Recognition of a DUF4158 domain-containing protein by a nanobody

The target, a DUF4158 domain-containing protein from Gammaproteobacteria: MPIDFLTEEQKQNYGRYAAEPNEVQLSRYFILDENDLIFIAQRRGDQNRLGIALQLTSVRFLGAFLPDLALVPHNVQTFVATQLSISRTDILAEYAKREPTRWEHYAQIKKYGTVANSRW

The starting nanobody, numbered sequentially rather than by an antibody scheme: EVQLVESGGGVVQPGGSLRLSCAASGFNSLLYIMYWYRQAAGIERELIASIFPGAARKYVDSVKGRFTISRDNSENTMYLQMNSLRAEDTGLYYCAASKILSPNPTIDYWGQGTLVTVSS

Here is the predicted structure of the unmutated complex.
Amino acid sequence: MPIDFLTEEQKQNYGRYAAEPNEVQLSRYFILDENDLIFIAQRRGDQNRLGIALQLTSVRFLGAFLPDLALVPHNVQTFVATQLSISRTDILAEYAKREPTRWEHYAQIKKYGTVANSRW
Amino acid sequence: EVQLVESGGGVVQPGGSLRLSCAASGFNSLLYIMYWYRQAAGIERELIASIFPGAARKYVDSVKGRFTISRDNSENTMYLQMNSLRAEDTGLYYCAASKILSPNPTIDYWGQGTLVTVSS
């Protein structure tokens, strides 16, 4: 069956976080490289930068976009926000107020990402 | 046991270059923010550069464009390339590390320091 080729993390978490990612998972899926930072920096405002970064890394880990970033565990929010020099994760409430922004971010991530072994 | 060991300090003329190293052992530095601090005689230590997991870097204004922080993950070693050195760059240079998931910024580990002297 096609689903049998998912990574162990994707089988366990498919489409949602089942638990907080551990340190191995954080270092494997949630570190932002130079191209990621350039991509994220093209968004205006810290709420949009944090929002798209959480969607990008969540897609890498889960294989799917999240409908609500409140579903992202706090340790992930902190780990990603710190890499962007964003001290407040409560700004994600501002991201949630703009549904068209989220849909734009899904499209932008799809265009940006070439995903060899991850499924959306 | 956790250790941070600095090396590469020395005496240089103004306008010269030095490369400092900070070899880390006893922890996974990819889950830490790594720092360079410097301390001139009679002055408190000052943060001069930070390297985050992934590609993010920060510098104080006085060193921007002259100093470059980098990391070699295969050797668990951080570097500071110092170019266009000035007399005011003279001091003891320390590396430091803090765990990224702490809600309050604290330095978990300090190195012993390496001396940089810029004099004509």

The site combined helical target residues, including E23, S27, F79, T82 and Q83, with loops at positions 31 to 33 and 85 to 87. All structures and outcomes described here were computed predictions, untested by experiment.

1. The first round changed the binder's P to Y at position 53, A to R at 55 and I to F at 100. In CDR2, P53 had touched target I31, while A55 met target D33 and E34 and shared a backbone hydrogen bond with L32. In CDR3, I100 had rested on target F79 and T82. With these mutations in place, predicted binding was far worse. No reliable pose emerged, perhaps because three larger side chains crowded the interface.

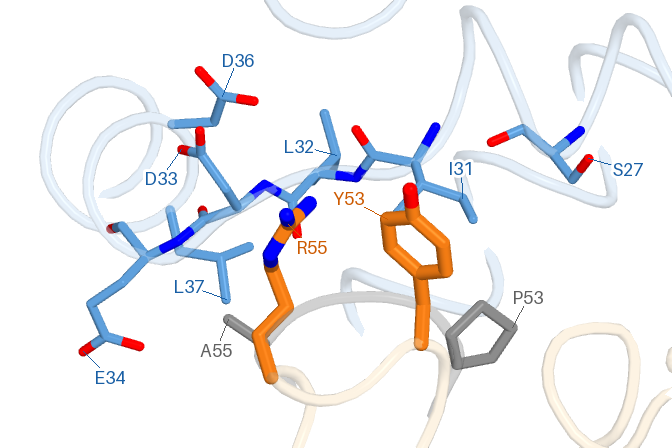
A to R at 55 and P to Y at 53, overlaid on the earlier pose, with old side chains gray, new ones orange and target residues, including I31 to E34, blue. The close-ups each come from a single predicted structure, whose polar contacts are dashed; only those that persist from model to model count as bonds in the text.

2. R became T at position 57, a CDR2 site without lasting target contact. The mutation was classed as enhancing predicted affinity and entered the running best. Threonine made no lasting contact either, so the contacts did not explain the gain.

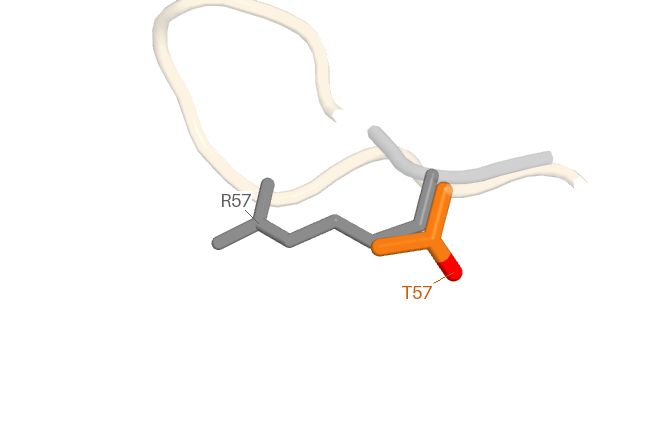
R to T at 57, with no target residue near enough to show.

3. F became D at position 52, I became V at 100 and L became M at 101. F52 had touched target T82 and Q83, while the CDR3 pair covered target N75, T78, F79 and T82. Introducing these mutations was predicted to lower binding sharply. The binder adopted a different pose, with M101 against target L37, A41, R49 and L84, and D52 and V100 hardly engaged. Reduced hydrophobic cover around target T82 may have undermined the original arrangement.

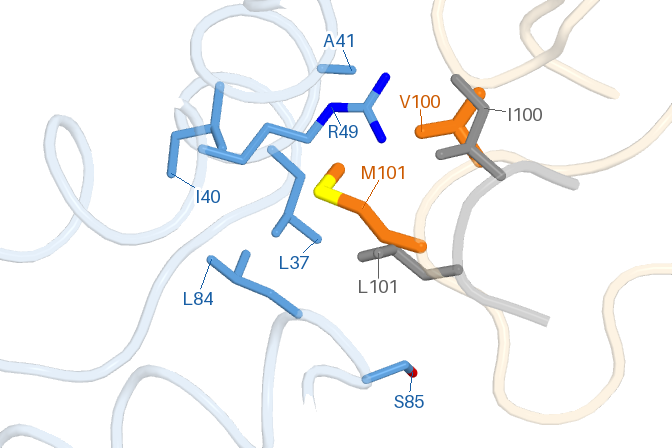
L to M at 101 and I to V at 100 near target L37, A41 and R49, with the old binder overlaid on the new pose.

4. F became S at position 52 and G became V at 54. F52 had lain against target T82 and Q83, and G54 had grazed target I31, L32 and Q83. The pair made the nanobody bind far worse in the prediction, with no dependable pose. Serine may have offered too little surface, or branched valine may have strained the loop.

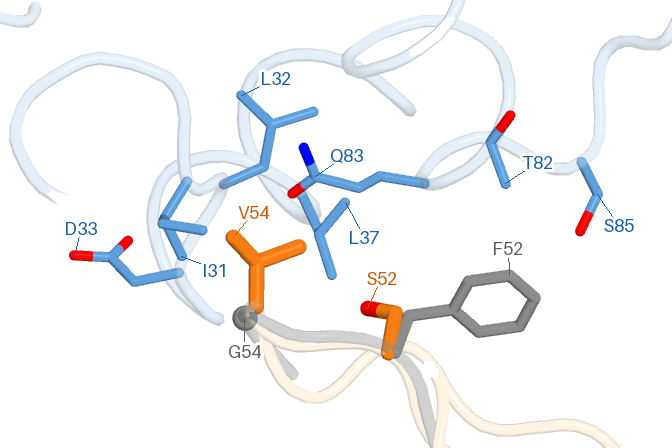
G to V at 54 and F to S at 52, overlaid on the earlier pose near target I31, L32, T82 and Q83.

5. F became Y at position 52, G became K at 54 and A became S at 56. The first two had the contacts just described, and A56 had brushed target L37 and Q83. For this combination, computed binding was lower. Y52 kept target Q83 and hydrogen-bonded to S85, and K54 reached target I31 and D33, but L101 left target T78. The new polar contacts may not have repaid the cost of displacing water.

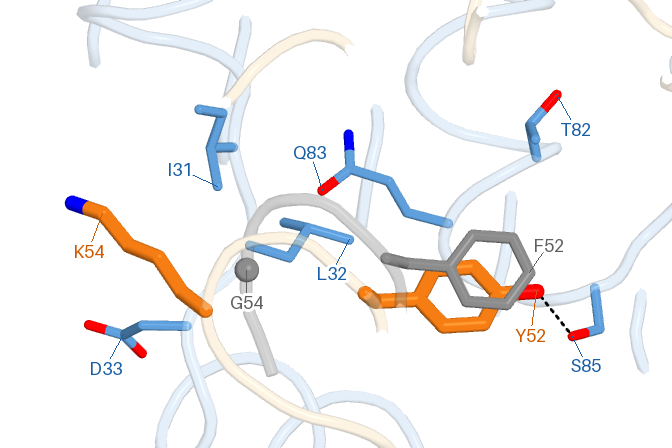
F to Y at 52 and G to K at 54 beside target I31, D33, Q83 and S85.

6. N became Y at position 28 and L became Y at 31, both in CDR1, and P became I at 53. N28 had hydrogen-bonded to target S27, L31 had touched target E23 and F79, and P53 had met target I31. Predicted affinity went steeply down. The variant could not be placed reliably, possibly owing to the two bulky rings or the loss of proline's rigidity.

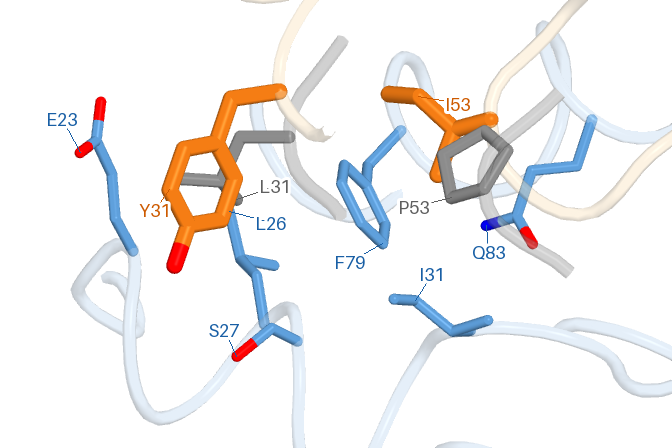
L to Y at 31 and P to I at 53 near target E23, I31 and F79.

7. K became S at position 99, I became L at 100 and P became L at 103. K99 had formed a salt bridge with target E23, I100 had covered target F79 and T82, and P103 had lacked a stable partner. With these mutations in place, the nanobody was expected to bind better and became the running best. The salt bridge vanished, but L100 added target Q83, L103 settled on target T78, S87 and T89, and the S102 backbone hydrogen-bonded to target T82. Broader packing probably outweighed the lost ion pair, though no mutation could be credited alone.

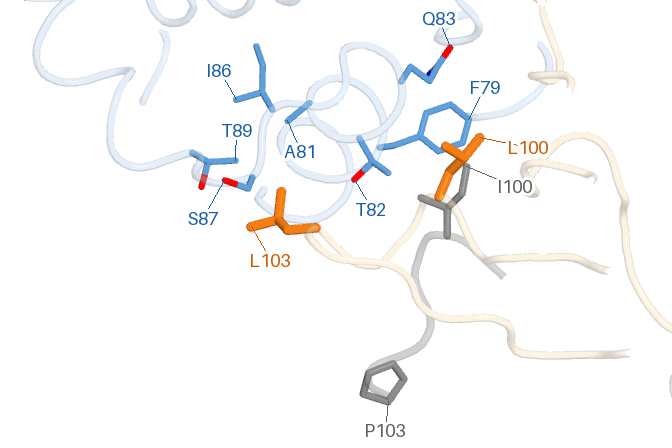
I to L at 100 and P to L at 103 beside target F79, T82, Q83, S87 and T89.

8. K became N at position 58 and L became N at 103. K58 had only skimmed target S85, whereas L103 had covered target T78, S87 and T89. The pair was predicted to be strongly affinity-reducing. N58 found no partner, N103 scarcely engaged, and binder S102 and P105 lost their contacts with target T82. Asparagine, although near leucine in size, was probably too polar to pack well on threonine methyl groups.

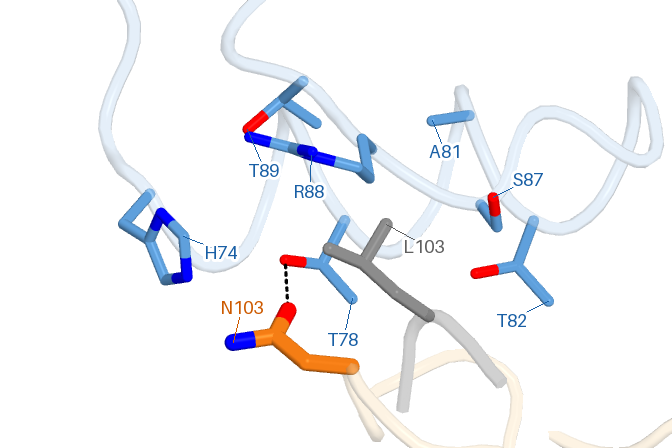
L to N at 103 near target T78, T82, S87 and T89.

9. K became I at position 58 and N became P at 104. The old residues had lightly touched target S85 and S87, respectively. Introducing the pair lowered modelled binding. Both light contacts disappeared, L103 shifted from target T89 to T82, and the backbone hydrogen bond to target T82 passed from binder S102 to L100. Proline may have reshaped CDR3, although losing the lysine could also have mattered.

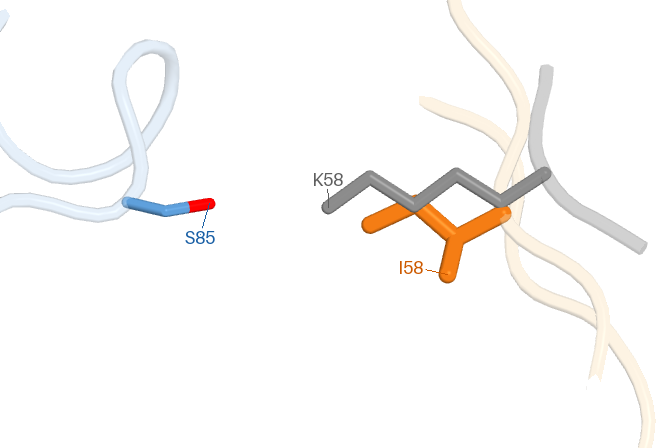
K to I at 58 beside target S85.

10. F became D at position 52, L became F at 103 and N became S at 104. F52 had rested on target Q83 and L103 on target T78, S87 and T89, while N104 grazed target S87. These mutations made predicted binding far worse and left no trustworthy pose. As in round 3, aspartate put a charge at a packing position, making it a plausible but unproven cause.

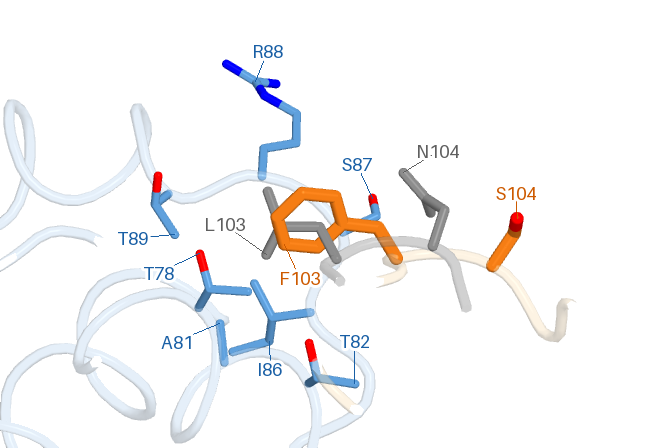
L to F at 103 and N to S at 104, overlaid on the earlier pose near target T78, S87 and T89.

11. L became V at position 31 and G became R at 54. L31 had spanned target E23, S27 and F79, and G54 had skirted target I31 to E34. For this pair, expected binding was much lower. V31 no longer reached target E23, and binder L30 left target I31. R54 lay against target I31 and D33 but also approached target R119, suggesting that charge repulsion compounded the lost packing.

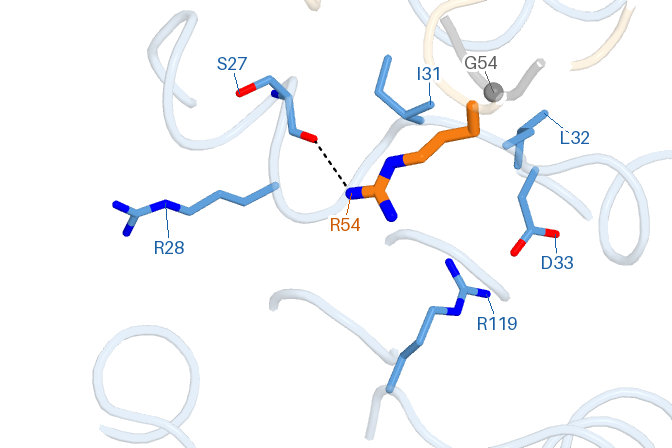
G to R at 54 near target I31, D33 and R119.

12. P became S at position 53, G became H at 54 and A became K at 56. P53 had leaned on target I31, while the other two had only glancing contacts around target I31 to E34 and L37. Computed affinity fell a long way. H54 touched target L37 and Q83 and hydrogen-bonded to the latter's backbone, but S53 hardly reached the target and K56 had no stable partner. The proline-glycine pair may have supported a turn that the replacements could not maintain.

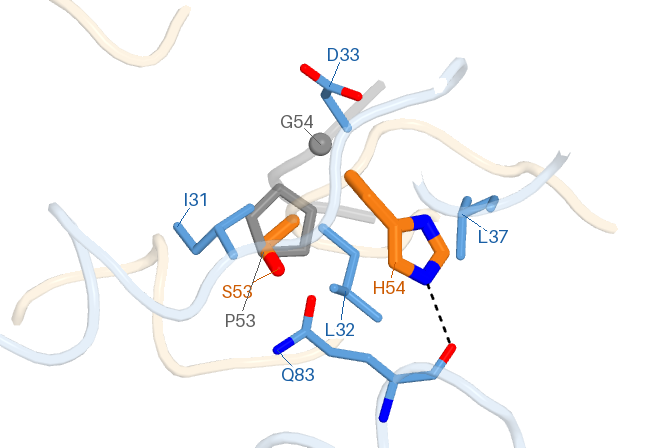
G to H at 54 and P to S at 53 near target I31, L37 and Q83.

13. F became L at position 52 and A became G at 55. The old side chains had contacted target Q83 and E34, respectively. With both mutations in place, predicted binding was better, and they joined the running best. L52 retained target Q83, G55 eased away from target E34, and K58 gained a hydrogen bond to target S85. A slimmer, more flexible CDR2 may have seated more comfortably.

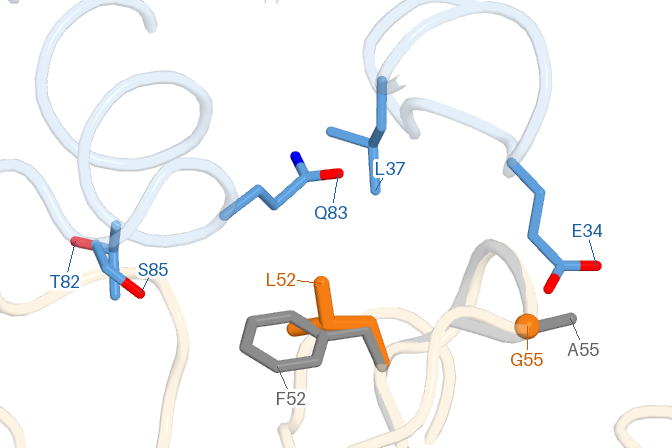
F to L at 52 and A to G at 55 beside target E34, Q83 and S85.

14. G became F at position 54, G became A at 55 and L became I at 100. The glycines had brushed the target between I31 and E34, and L100 had covered target F79, T82 and Q83. The set was classed as greatly reducing predicted affinity and gave no reliable pose. Because A55 and I100 had both been accommodated in the starting design, suspicion fell mainly on the bulky F54.

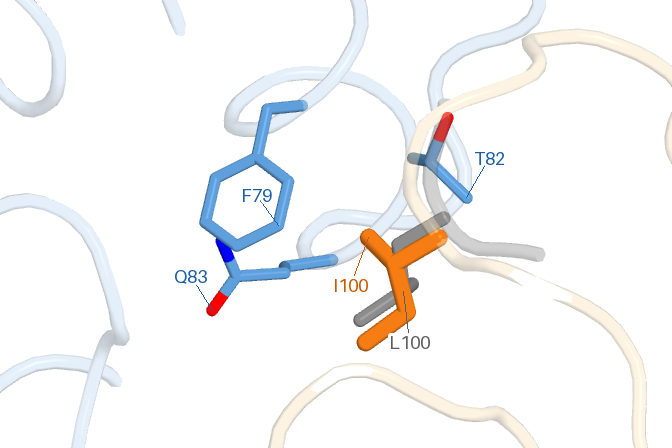
L to I at 100 beside target F79, T82 and Q83.

15. S became D at position 102, N became D at 104 and P became L at 105. The S102 backbone had hydrogen-bonded to target T82, which P105 also touched, and N104 had grazed target S87. Introducing these mutations left predicted binding about the same, and they were not kept. The aspartates made little contact, but L105 still met target T82, L100 took over the backbone hydrogen bond, and L101 gained target L26 and N75. Gains and losses apparently balanced.

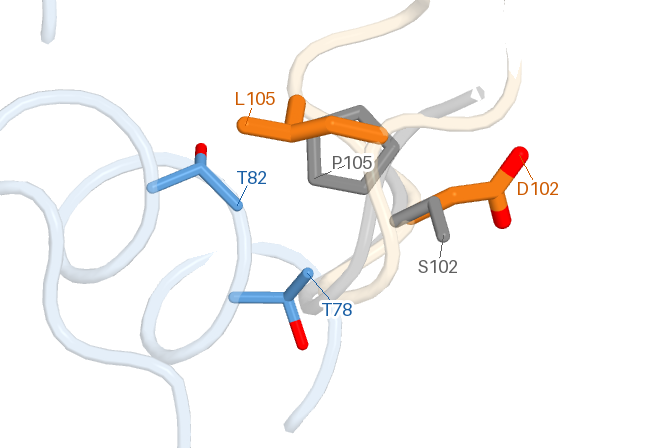
S to D at 102 and P to L at 105 near target T78 and T82.

16. G became N at position 54 and K became N at 58. G54 had skimmed target I31 to E34, and K58 had hydrogen-bonded to target S85. The pair made modelled binding far worse. N54 touched target L32 and D33 and hydrogen-bonded to the L32 backbone, but the bond to target S85 disappeared and P53 left target I31. The new bond probably could not offset those losses.

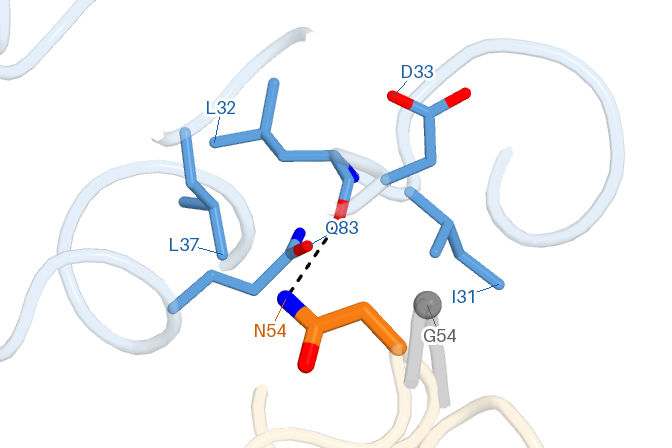
G to N at 54 beside target I31, L32 and D33.

17. I became V at position 33, L became P at 52 and L became K at 100. I33 had just reached target T82, L52 had met target Q83, and L100 had covered target F79, T82 and Q83. For this set, predicted binding was much lower, with no dependable pose. Lysine would have brought a charge against target F79, and proline may have distorted the start of CDR2.

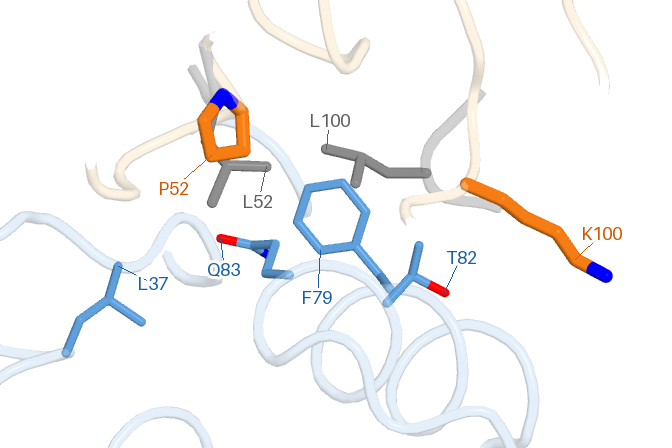
L to K at 100 and L to P at 52, overlaid on the earlier pose near target F79, T82 and Q83.

The best design overall combined the mutations of rounds 2, 7 and 13, giving L52, G55, T57, S99, L100 and L103. Its interface was modelled with confidence, and it was predicted to bind far better than the start.

Its sequence: EVQLVESGGGVVQPGGSLRLSCAASGFNSLLYIMYWYRQAAGIERELIASILPGGATKYVDSVKGRFTISRDNSENTMYLQMNSLRAEDTGLYYCAASSLLSLNPTIDYWGQGTLVTVSS

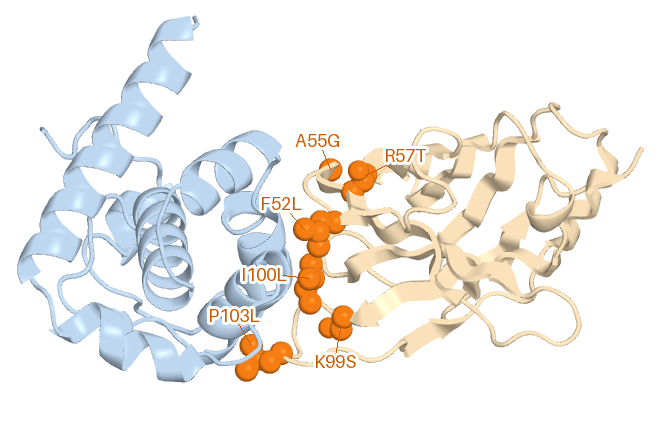
The final complex, with the target pale blue, the binder pale orange and the side chains changed from the start as orange spheres.

Against this target, the predictions favored medium-sized aliphatic side chains along the surface from T78 to T89. Binder L100 covered target F79, T82 and Q83, supported by L101, P105 and L52, while L103 extended the interface to target T78, S87 and T89. Binder L30, L31 and P53 covered the neighboring target patch of E23, S27 and I31. Hydrogen bonds ran from K58 to target S85 and from the CDR3 backbone to target T82, whereas the salt bridge to target E23 was dispensable.

The predictions also favored keeping binder P53, G54 and K58, since every variant that replaced one fared worse, although always alongside other mutations. With the same caveat, they argued against small polar residues or proline at binder position 52, a charge or an aromatic ring at 100, and asparagine or phenylalanine at 103. Extra contacts from a side chain at 54 never brought a predicted gain, so that position was best left as glycine.